# Editing a minibinder against YwzG

The surface that this binder covered on YwzG, a putative DNA-binding protein from Bacillota, had two contrasting parts. One was largely helical, with exposed tyrosines beside a glutamate. The other was a loop rich in lysine and arginine, with a valine among the positive charges.

Target sequence: MSDPASQLKKGVLEILVLHLLGRRNLYGYQLISELDERSDGYFKLKEGTLYPVLYRLEDSGLVESYWEQDTGKRGVRRKYYRITAEGKAWLREMTGELALFYHSIYKIMGDESL

Starting binder, 78 residues: STLFEELMELLHTFIARYGKKYGKQASKLVEEVRENEDDEAKLKEVARKFKAMMEKAAKDDPDVDVEDLIKAVEELLA

A model of the two together, with the target as the first chain:
């Protein structure tokens, strides 16, 4: 059985990754670091979780990747990800759905148990 | 940059290139790096494992191009 927190996190990971990429282009390690830091450790992802999210987003046309021109140490180019126009449209729609989701939950639970 | 940071960046670059086929193996090495952030000897041991994994992948698959990554790891071990 999956960890309950892990199941809840999976429902929003694509939205969060697209949000970060909407602010600037990032490579995988930066995405892991940003999710961890900005959530104070709540979204501390492993690579085995992050990279499948990126693969799905790329396969769906919501992000695309490109190789760093050359500024990586030791002459190695990093793979950066950027959000596409389709990804921005999807992100706007899903951000609205996420807000509705939380509002609806609070209307049911907030006065009674939170 | 620390040995930890450089090794993490090289592992992430490999995963970005070949993670669909080699991601599970490489992710295990990332976990070893993360668990040993302050232990230089253990980090060098993981770097040697990473080099060996890349050499085997290149030998097994003519489409795997990792000479730049192997060279970078060798520089870390020097």
């Amino acid at each position: 059985m999956s960890d309950p927190a892990s199941q809840l996190k999976k429902g929003v990971l694509e939205i969060l990754v697209l949000h970060l990429l909407g602010r600037r282009n990032l490579y995988g390690y930066q995405l892991i670091s940003e999710l961890d830091e900005r959530s104070d450790g709540y979204f501390k992802l492993k690579e085995g979780t992050l990279y499948p999210v990126l693969y799905r987003l790329e396969d769906s046309g919501l992000v695309e990747s490109y190789w760093e021109q050359d500024t990586g140490k030791r002459g190695v180019r990093r793979k950066y990800y950027r959000i596409t126009a389709e990804g921005k449209a999807w992100l706007r729609e899903m951000t609205g759905e996420l807000a509705l989701f939380y509002h609806s939950i609070y209307k049911i639970m907030g006065d009674e148990s939170l | 940059s620390t040995l930890f940071e450089e090794l993490m960046e090289l592992l992430h670059t490999f995963i970005a290139r070949y993670g669909k086929k080699y991601g599970k193996q490489a992710s295990k090495l990332v976990e070893e790096v993360r668990e040993n952030e302050d232990d230089e000897a253990k980090l060098k041991e993981v770097a040697r494992k990473f080099k060996a994994m890349m050499e085997k992948a290149a030998k097994d698959d003519p489409d795997v191009d990792v000479e730049d990554l192997i060279k970078a790891v060798e520089e870390l071990l020097a």

Helix 1 of the binder ran across both parts, while helix 3 met the target's loop at Arg74 and Val76. All structures and binding effects here were predicted by computation, and none was measured in an experiment.

## Step 1: M8Y+G19Y+E31W+R34N

In the starting binder, Met8 lay against target Tyr29, Gly19 grazed target Tyr55, Glu31 rested on target Lys46, and Arg34 formed a salt bridge with target Glu47. Against that design, these edits were predicted to leave a much poorer binder. The variant could not be placed reliably on the target. Three bulky rings and a lost charge pair may have contributed, but their effects could not be separated.

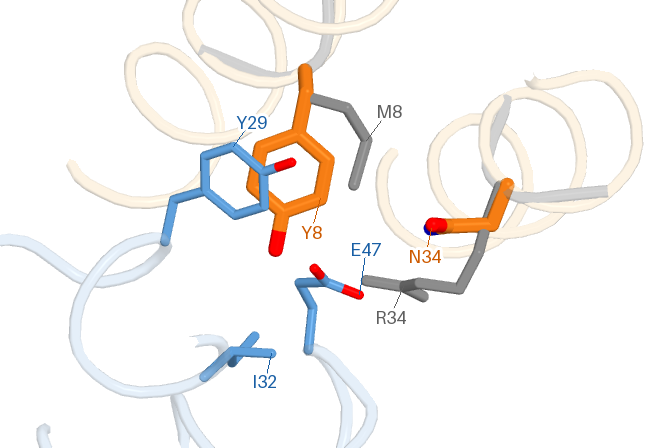
M8Y and R34N laid onto the earlier pose near target Tyr29, Ile32 and Glu47, with old side chains gray, new ones orange and target residues blue. Only one of the repeated predictions is pictured each time, with dashes for its possible hydrogen bonds; some don't hold up in repeat predictions, and the text doesn't count them.

## Step 2: V30L

Binder Val30, in helix 1, sat against target Glu47. Compared with the start, the V30L variant lost on predicted affinity. Its placement was uncertain, though leucine's longer nonpolar side chain may have crowded the target's carboxylate.

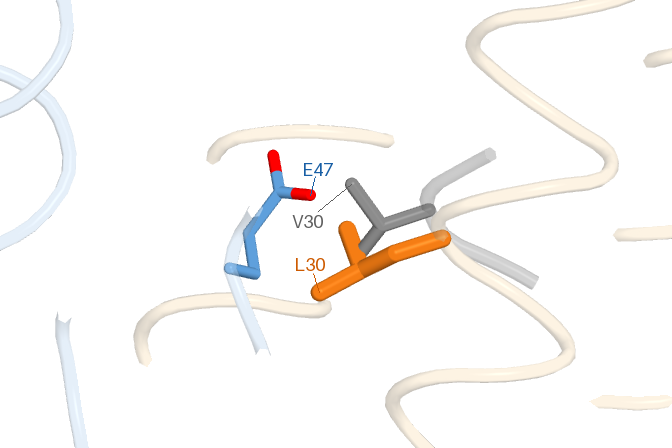
V30L beside target Glu47.

## Step 3: L10H

Binder Leu10 made a nonpolar contact from helix 1 to target Val76. Once L10H was introduced, the design became a weaker binder in the prediction. No dependable arrangement emerged, but a polar imidazole was plausibly a poorer neighbor for valine.

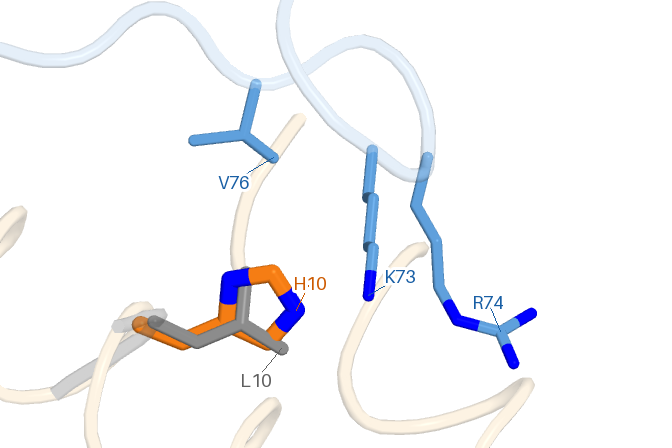
L10H near target Lys73, Arg74 and Val76.

## Step 4: F4R+I15L+L69K+L76F

On binder helix 1, Phe4 brushed target Tyr29, and Ile15 met target Glu47 and Tyr51. On helix 3, Leu69 touched target Val76 and Leu76 touched target Arg74. All told, the variant was predicted to bind far more weakly. Its contacts were unresolved. A lysine facing the positive loop was one possible liability among the four edits.

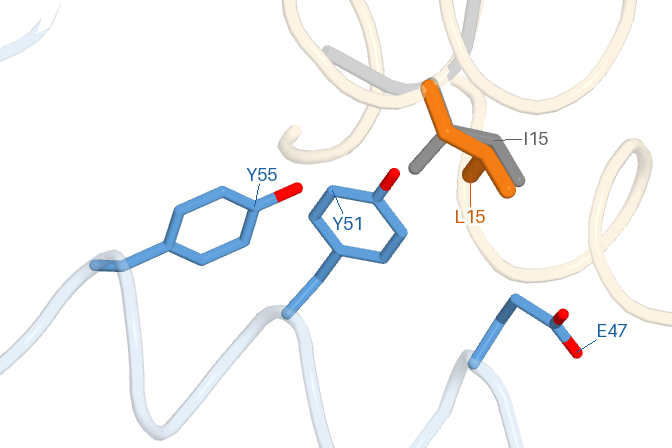
I15L laid onto the earlier pose, with target Glu47, Tyr51 and Tyr55.

## Step 5: T13A

Binder Thr13, in helix 1, also leaned on target Val76. The computed verdict was that T13A made the design bind worse. Alanine lacks threonine's hydroxyl and branching methyl group, but without a trustworthy complex it was unclear which loss mattered.

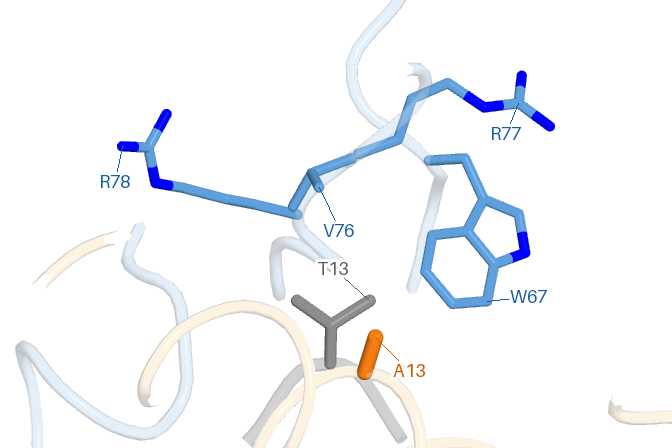
T13A among target Trp67, Val76, Arg77 and Arg78.

## Step 6: E6N+I15K+R17L+E31L

Binder Glu6 formed salt bridges with target Lys73 and Arg74. Further along helix 1, Ile15 met target Glu47 and Tyr51, Arg17 lay on target Trp67, and Glu31 touched target Lys46. The variant brought no clear predicted gain or loss, so the start remained the best design so far.

The binder now sat differently. Its Asn6 hydrogen-bonded to the backbone of target Arg77 and its Leu17 rested on target Tyr55, while its Lys15 and Leu31 found no lasting partners. The tie therefore said little about how each edit suited the original arrangement.

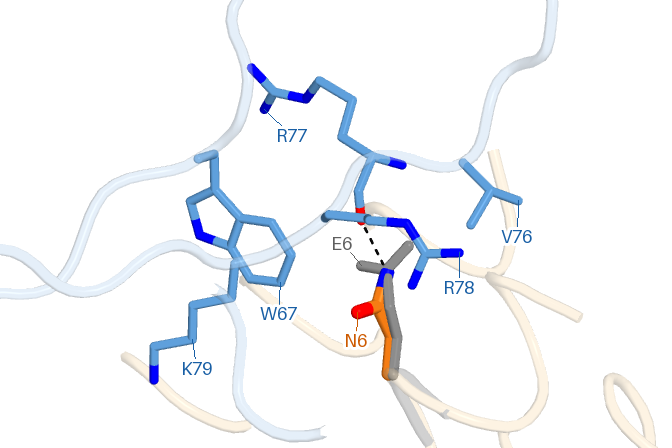
E6N with the old binder laid onto the new pose, near target Trp67, Val76, Arg77, Arg78 and Lys79.

## Step 7: F4R+R34K+L69A+A72S

Binder Phe4 skimmed target Tyr29, and binder Arg34 paired with target Glu47. From helix 3, Leu69 and Ala72 contacted target Val76 and Arg74, respectively. Against the best design so far, the edits were predicted to leave a poorer binder. No clear binding geometry emerged, although trimming nonpolar surface from helix 3 could have loosened its hold on the loop.

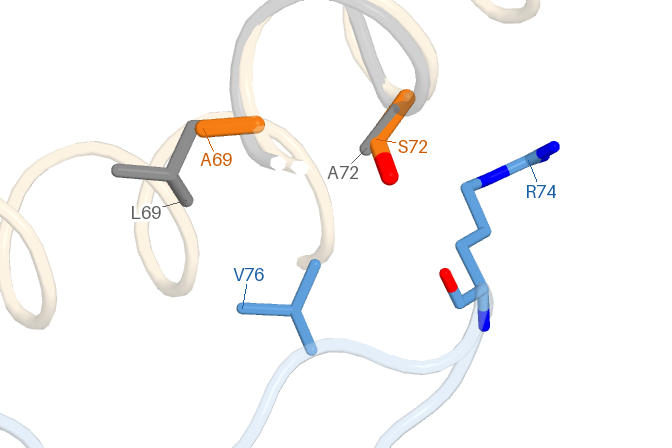
A72S and L69A laid onto the earlier pose, beside target Arg74 and Val76.

## Step 8: I15Y

Binder Ile15 sat in helix 1 against target Glu47 and Tyr51. Compared with the best design so far, the I15Y variant won on predicted affinity, and the edit was carried forward.

The new Tyr15 touched the same partners, while binder Glu6 lost its close packing with target Lys73 but kept the salt bridge. The contacts alone did not explain the gain. A broad ring with a polar tip may have covered this partly aromatic, partly charged patch better than isoleucine did.

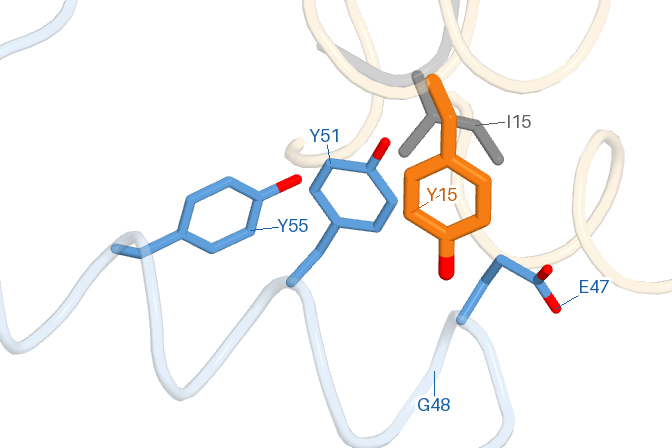
I15Y with target Glu47, Gly48, Tyr51 and Tyr55.

## Step 9: H12V

Binder His12 nestled among target Tyr29, Ile32, Glu47 and Tyr51, hydrogen-bonding to the last two and to the backbone of Tyr29. Once H12V was introduced into the I15Y design, predicted binding became far weaker. The complex was poorly defined. Valine's side chain cannot form hydrogen bonds, so removing histidine's with nothing to compensate probably caused the loss.

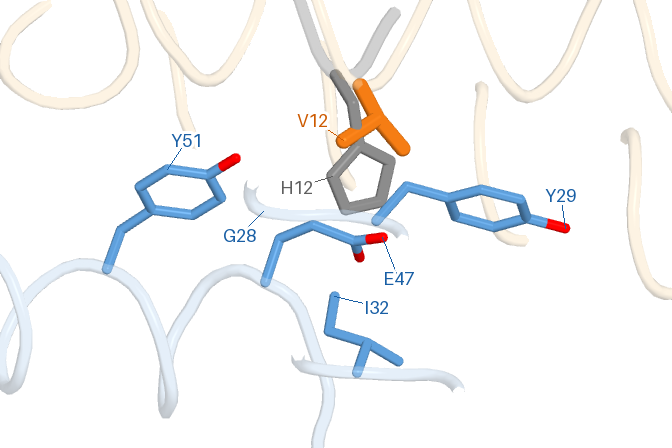
H12V among target Gly28, Tyr29, Ile32, Glu47 and Tyr51.

## Step 10: E6D+H12T+K20F+A72D

Binder His12 held that same network, and binder Glu6 paired with target Lys73 and Arg74. The binder's Lys20 lay on target Tyr55, and its Ala72 on target Arg74. All told, this variant was expected to bind much more weakly than the I15Y design. Its position could not be established. Threonine may have been too short to replace histidine's bonds, although any of the edits could have contributed.

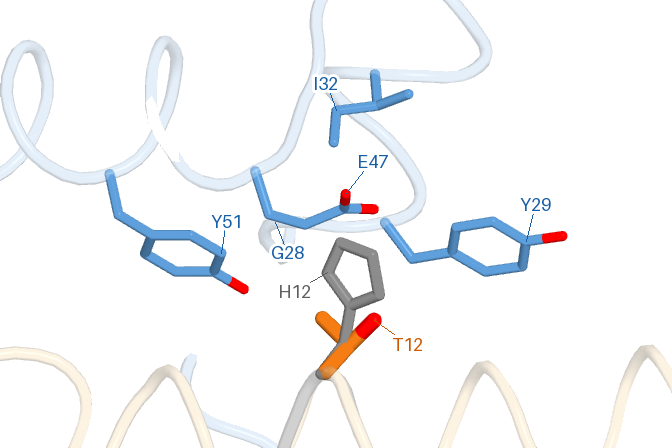
H12T laid onto the earlier pose, with target Tyr29, Ile32, Glu47 and Tyr51.

## Step 11: L10F

Binder Leu10 still rested on target Val76. By the prediction, L10F made the design bind about as well as before, and it was not kept. The ring reached target Lys73 and Arg74 as well as Val76, and binder Glu6 regained its packing with Lys73. Together with L10H, this suggested that nonpolar character mattered more here than extra contact.

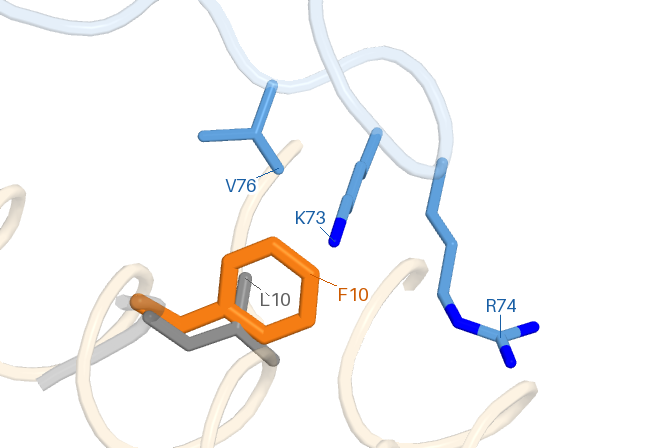
L10F near target Lys73, Arg74 and Val76.

## Step 12: E31D

Binder Glu31 touched target Lys46 but also lay near the like charge of target Glu47. The E31D variant offered no real gain or loss in modelled binding and was set aside. The shorter aspartate gave up the lysine contact and stayed near the glutamate, suggesting that the lost contact was worth little.

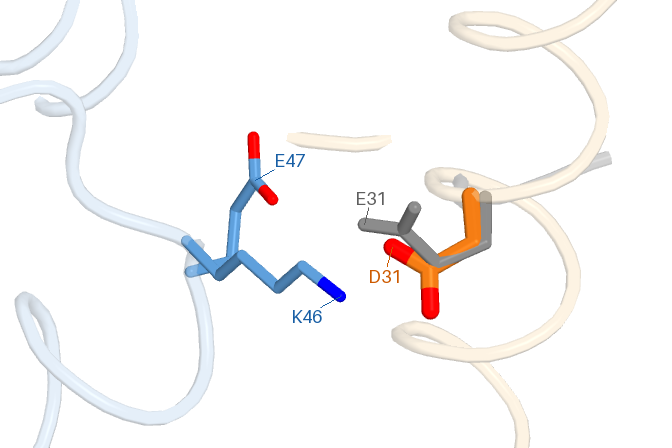
E31D beside target Lys46 and Glu47.

## Step 13: E6D+H12L+A16S+V30N

Binder Glu6 bridged to target Lys73 and Arg74, and binder His12 bonded to target Tyr29, Glu47 and Tyr51. The binder's Ala16 touched target Lys79, and its Val30 touched target Glu47. Against the best design so far, the edits were predicted to leave a poorer binder.

Binder Asp6 kept the salt bridges, and binder Leu12 fitted against target Tyr29, Ile32 and Glu47 without hydrogen bonds. The binder's Ser16 met target Tyr51, its Asn30 and Ser27 hydrogen-bonded to target Glu47, and its Thr13 left target Val76. The new contacts apparently did not repay the loss of histidine's network.

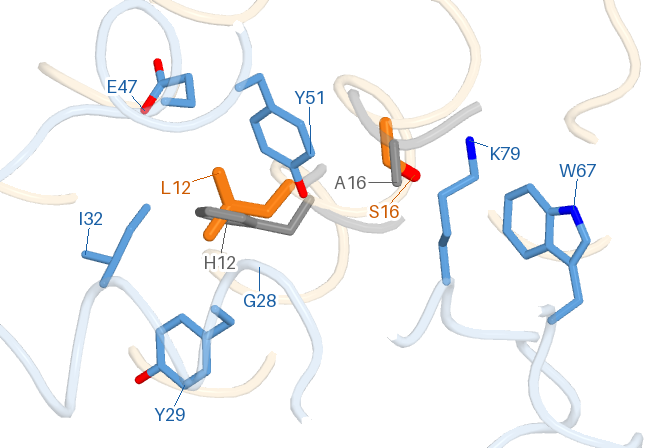
H12L and A16S with target Tyr29, Ile32, Glu47, Tyr51 and Lys79.

## Step 14: E6D+H12Y+Y15K+A16P

Binder Glu6 paired with the target's basic loop, binder His12 and Tyr15 shared target Glu47 and Tyr51, and binder Ala16 met target Lys79. Against the best design so far, the variant lost heavily on predicted affinity. No reliable contacts could be assigned. Proline lacks the backbone hydrogen that a helix needs and may have distorted helix 1, while the neighboring edits removed established contacts.

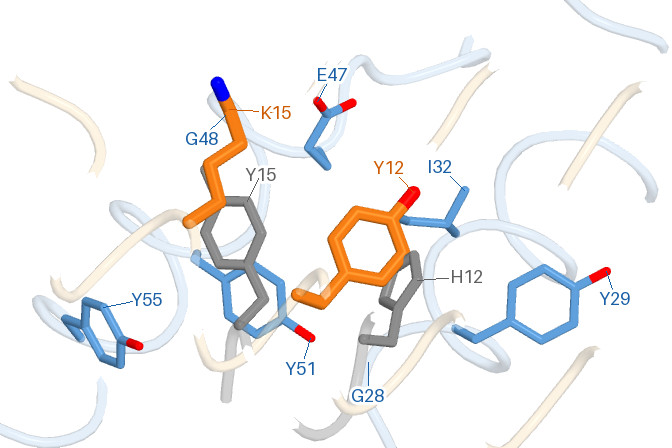
H12Y and Y15K near target Tyr29, Ile32, Glu47, Tyr51 and Tyr55.

## Step 15: H12V+A16D+Q25E+V30A

Binder His12 hydrogen-bonded to target Tyr29, Glu47 and Tyr51. The binder's Ala16 touched target Lys79, its Val30 touched target Glu47, and its Gln25 had no consistent partner. Once these edits were introduced, the design became a far tighter binder in the prediction, and all four were carried forward.

Binder Val12 nestled against target Tyr29, Ile32 and Tyr51. One helical turn away, Asp16 hydrogen-bonded to target Tyr51 and Tyr81 and lay against Lys79. Binder Ala30 only grazed target Glu47, which gained a hydrogen bond from binder Ser27, and binder Glu25 remained unengaged. Along the loop, binder Glu9 gained a salt bridge to target Lys73 and binder Arg17 bonded to the backbone of target Arg77, while binder Leu10 and Thr13 left target Val76.

H12V alone had been very damaging, so its effect evidently depended on its companions. Aspartate accepts hydrogen bonds well from tyrosine hydroxyls and may have replaced histidine as the polar anchor, leaving valine a nonpolar role. No variant isolated that contribution.

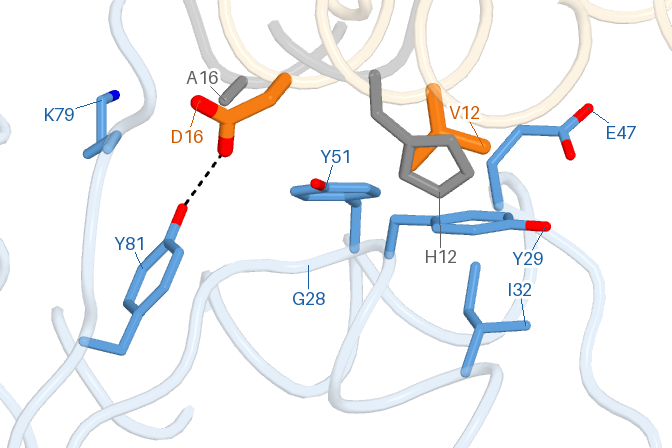
H12V and A16D with target Tyr29, Ile32, Tyr51, Lys79 and Tyr81.

## Step 16: E5G+E6L+E9Q+D68E

Binder Glu5 brushed target Tyr29, and binder Glu6 paired with target Arg74. Binder Glu9 hydrogen-bonded to target Tyr27 and bridged to Lys73 and Arg78, while binder Asp68 met target Val76 and the backbone of Arg77. All told, the variant was computed to bind far more weakly than the step 15 design. Its placement was doubtful. Removing three negative charges probably reduced attraction to the basic loop, and glycine may have destabilized the helix.

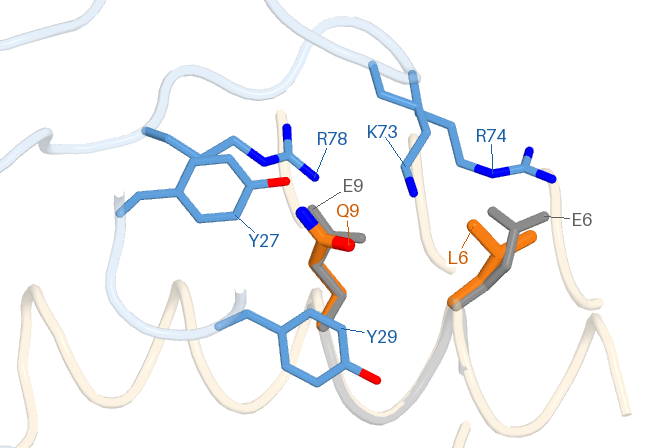
E9Q and E6L laid onto the earlier pose, near target Tyr27, Tyr29, Lys73, Arg74 and Arg78.

## Step 17: E5K+D16L+E31Y+L76K

Binder Glu5 lightly touched target Tyr29, and binder Asp16 bonded to target Tyr51 and Tyr81. The binder's Glu31 paired with target Lys46, and its Leu76 lay along target Arg74. The predicted verdict was that these edits made the design bind much worse. No convincing complex emerged. Leucine could not keep aspartate's hydrogen bonds, and the added lysines may have been repelled by this positive surface.

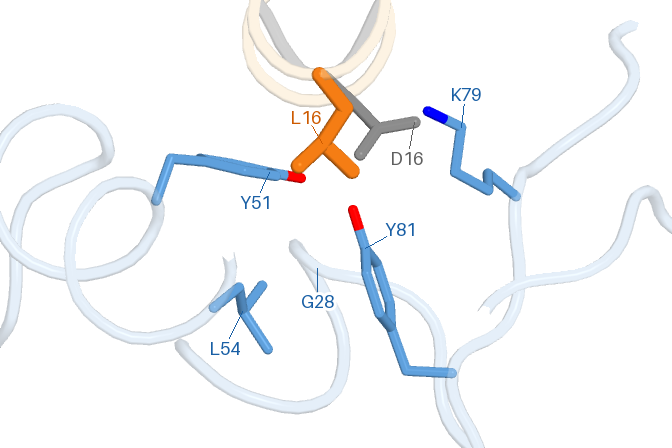
D16L laid onto the earlier pose, with target Gly28, Tyr51, Leu54, Lys79 and Tyr81.

## The resulting design: H12V+I15Y+A16D+Q25E+V30A

The best design overall combined the edits of steps 8 and 15 and was predicted to bind far better than the start.

Final sequence: STLFEELMELLVTFYDRYGKKYGKEASKLAEEVRENEDDEAKLKEVARKFKAMMEKAAKDDPDVDVEDLIKAVEELLA

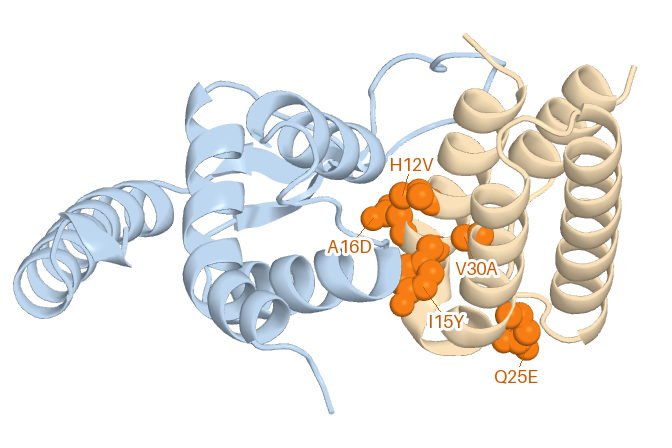
The whole final complex, with the target pale blue, the binder pale orange and side chains that differ from the start as orange spheres.

## What this target wanted from a binder

The predictions favored a cluster on binder helix 1 around target Tyr51: tyrosine at position 15, with compact, nonpolar valine at 12 and hydrogen-bonding aspartate at 16. Only the tyrosine's benefit was isolated, since the other two arrived together with binder Glu25 and Ala30. Around this cluster, binder Met8, Arg17 and Lys20 laid long side chains on target Tyr29, Trp67 and Tyr55, respectively.

The favored design also matched the target's charges. Binder Glu6, Glu9 and Glu75 paired with the basic loop, binder Glu31 with target Lys46, and binder Arg34 with target Glu47. From helix 3, nonpolar Leu69, Ala72 and Leu76 covered target Val76 and Arg74, while binder Asp68 bonded to the loop's backbone.

The predictions disfavored removing binder His12 without compensating edits, as well as histidine at binder position 10, alanine at 13 and leucine at 30. Less certainly, because the edits came in groups, they argued against stripping acids from helix 1, putting proline within it, or pointing lysines at the target's positive loop.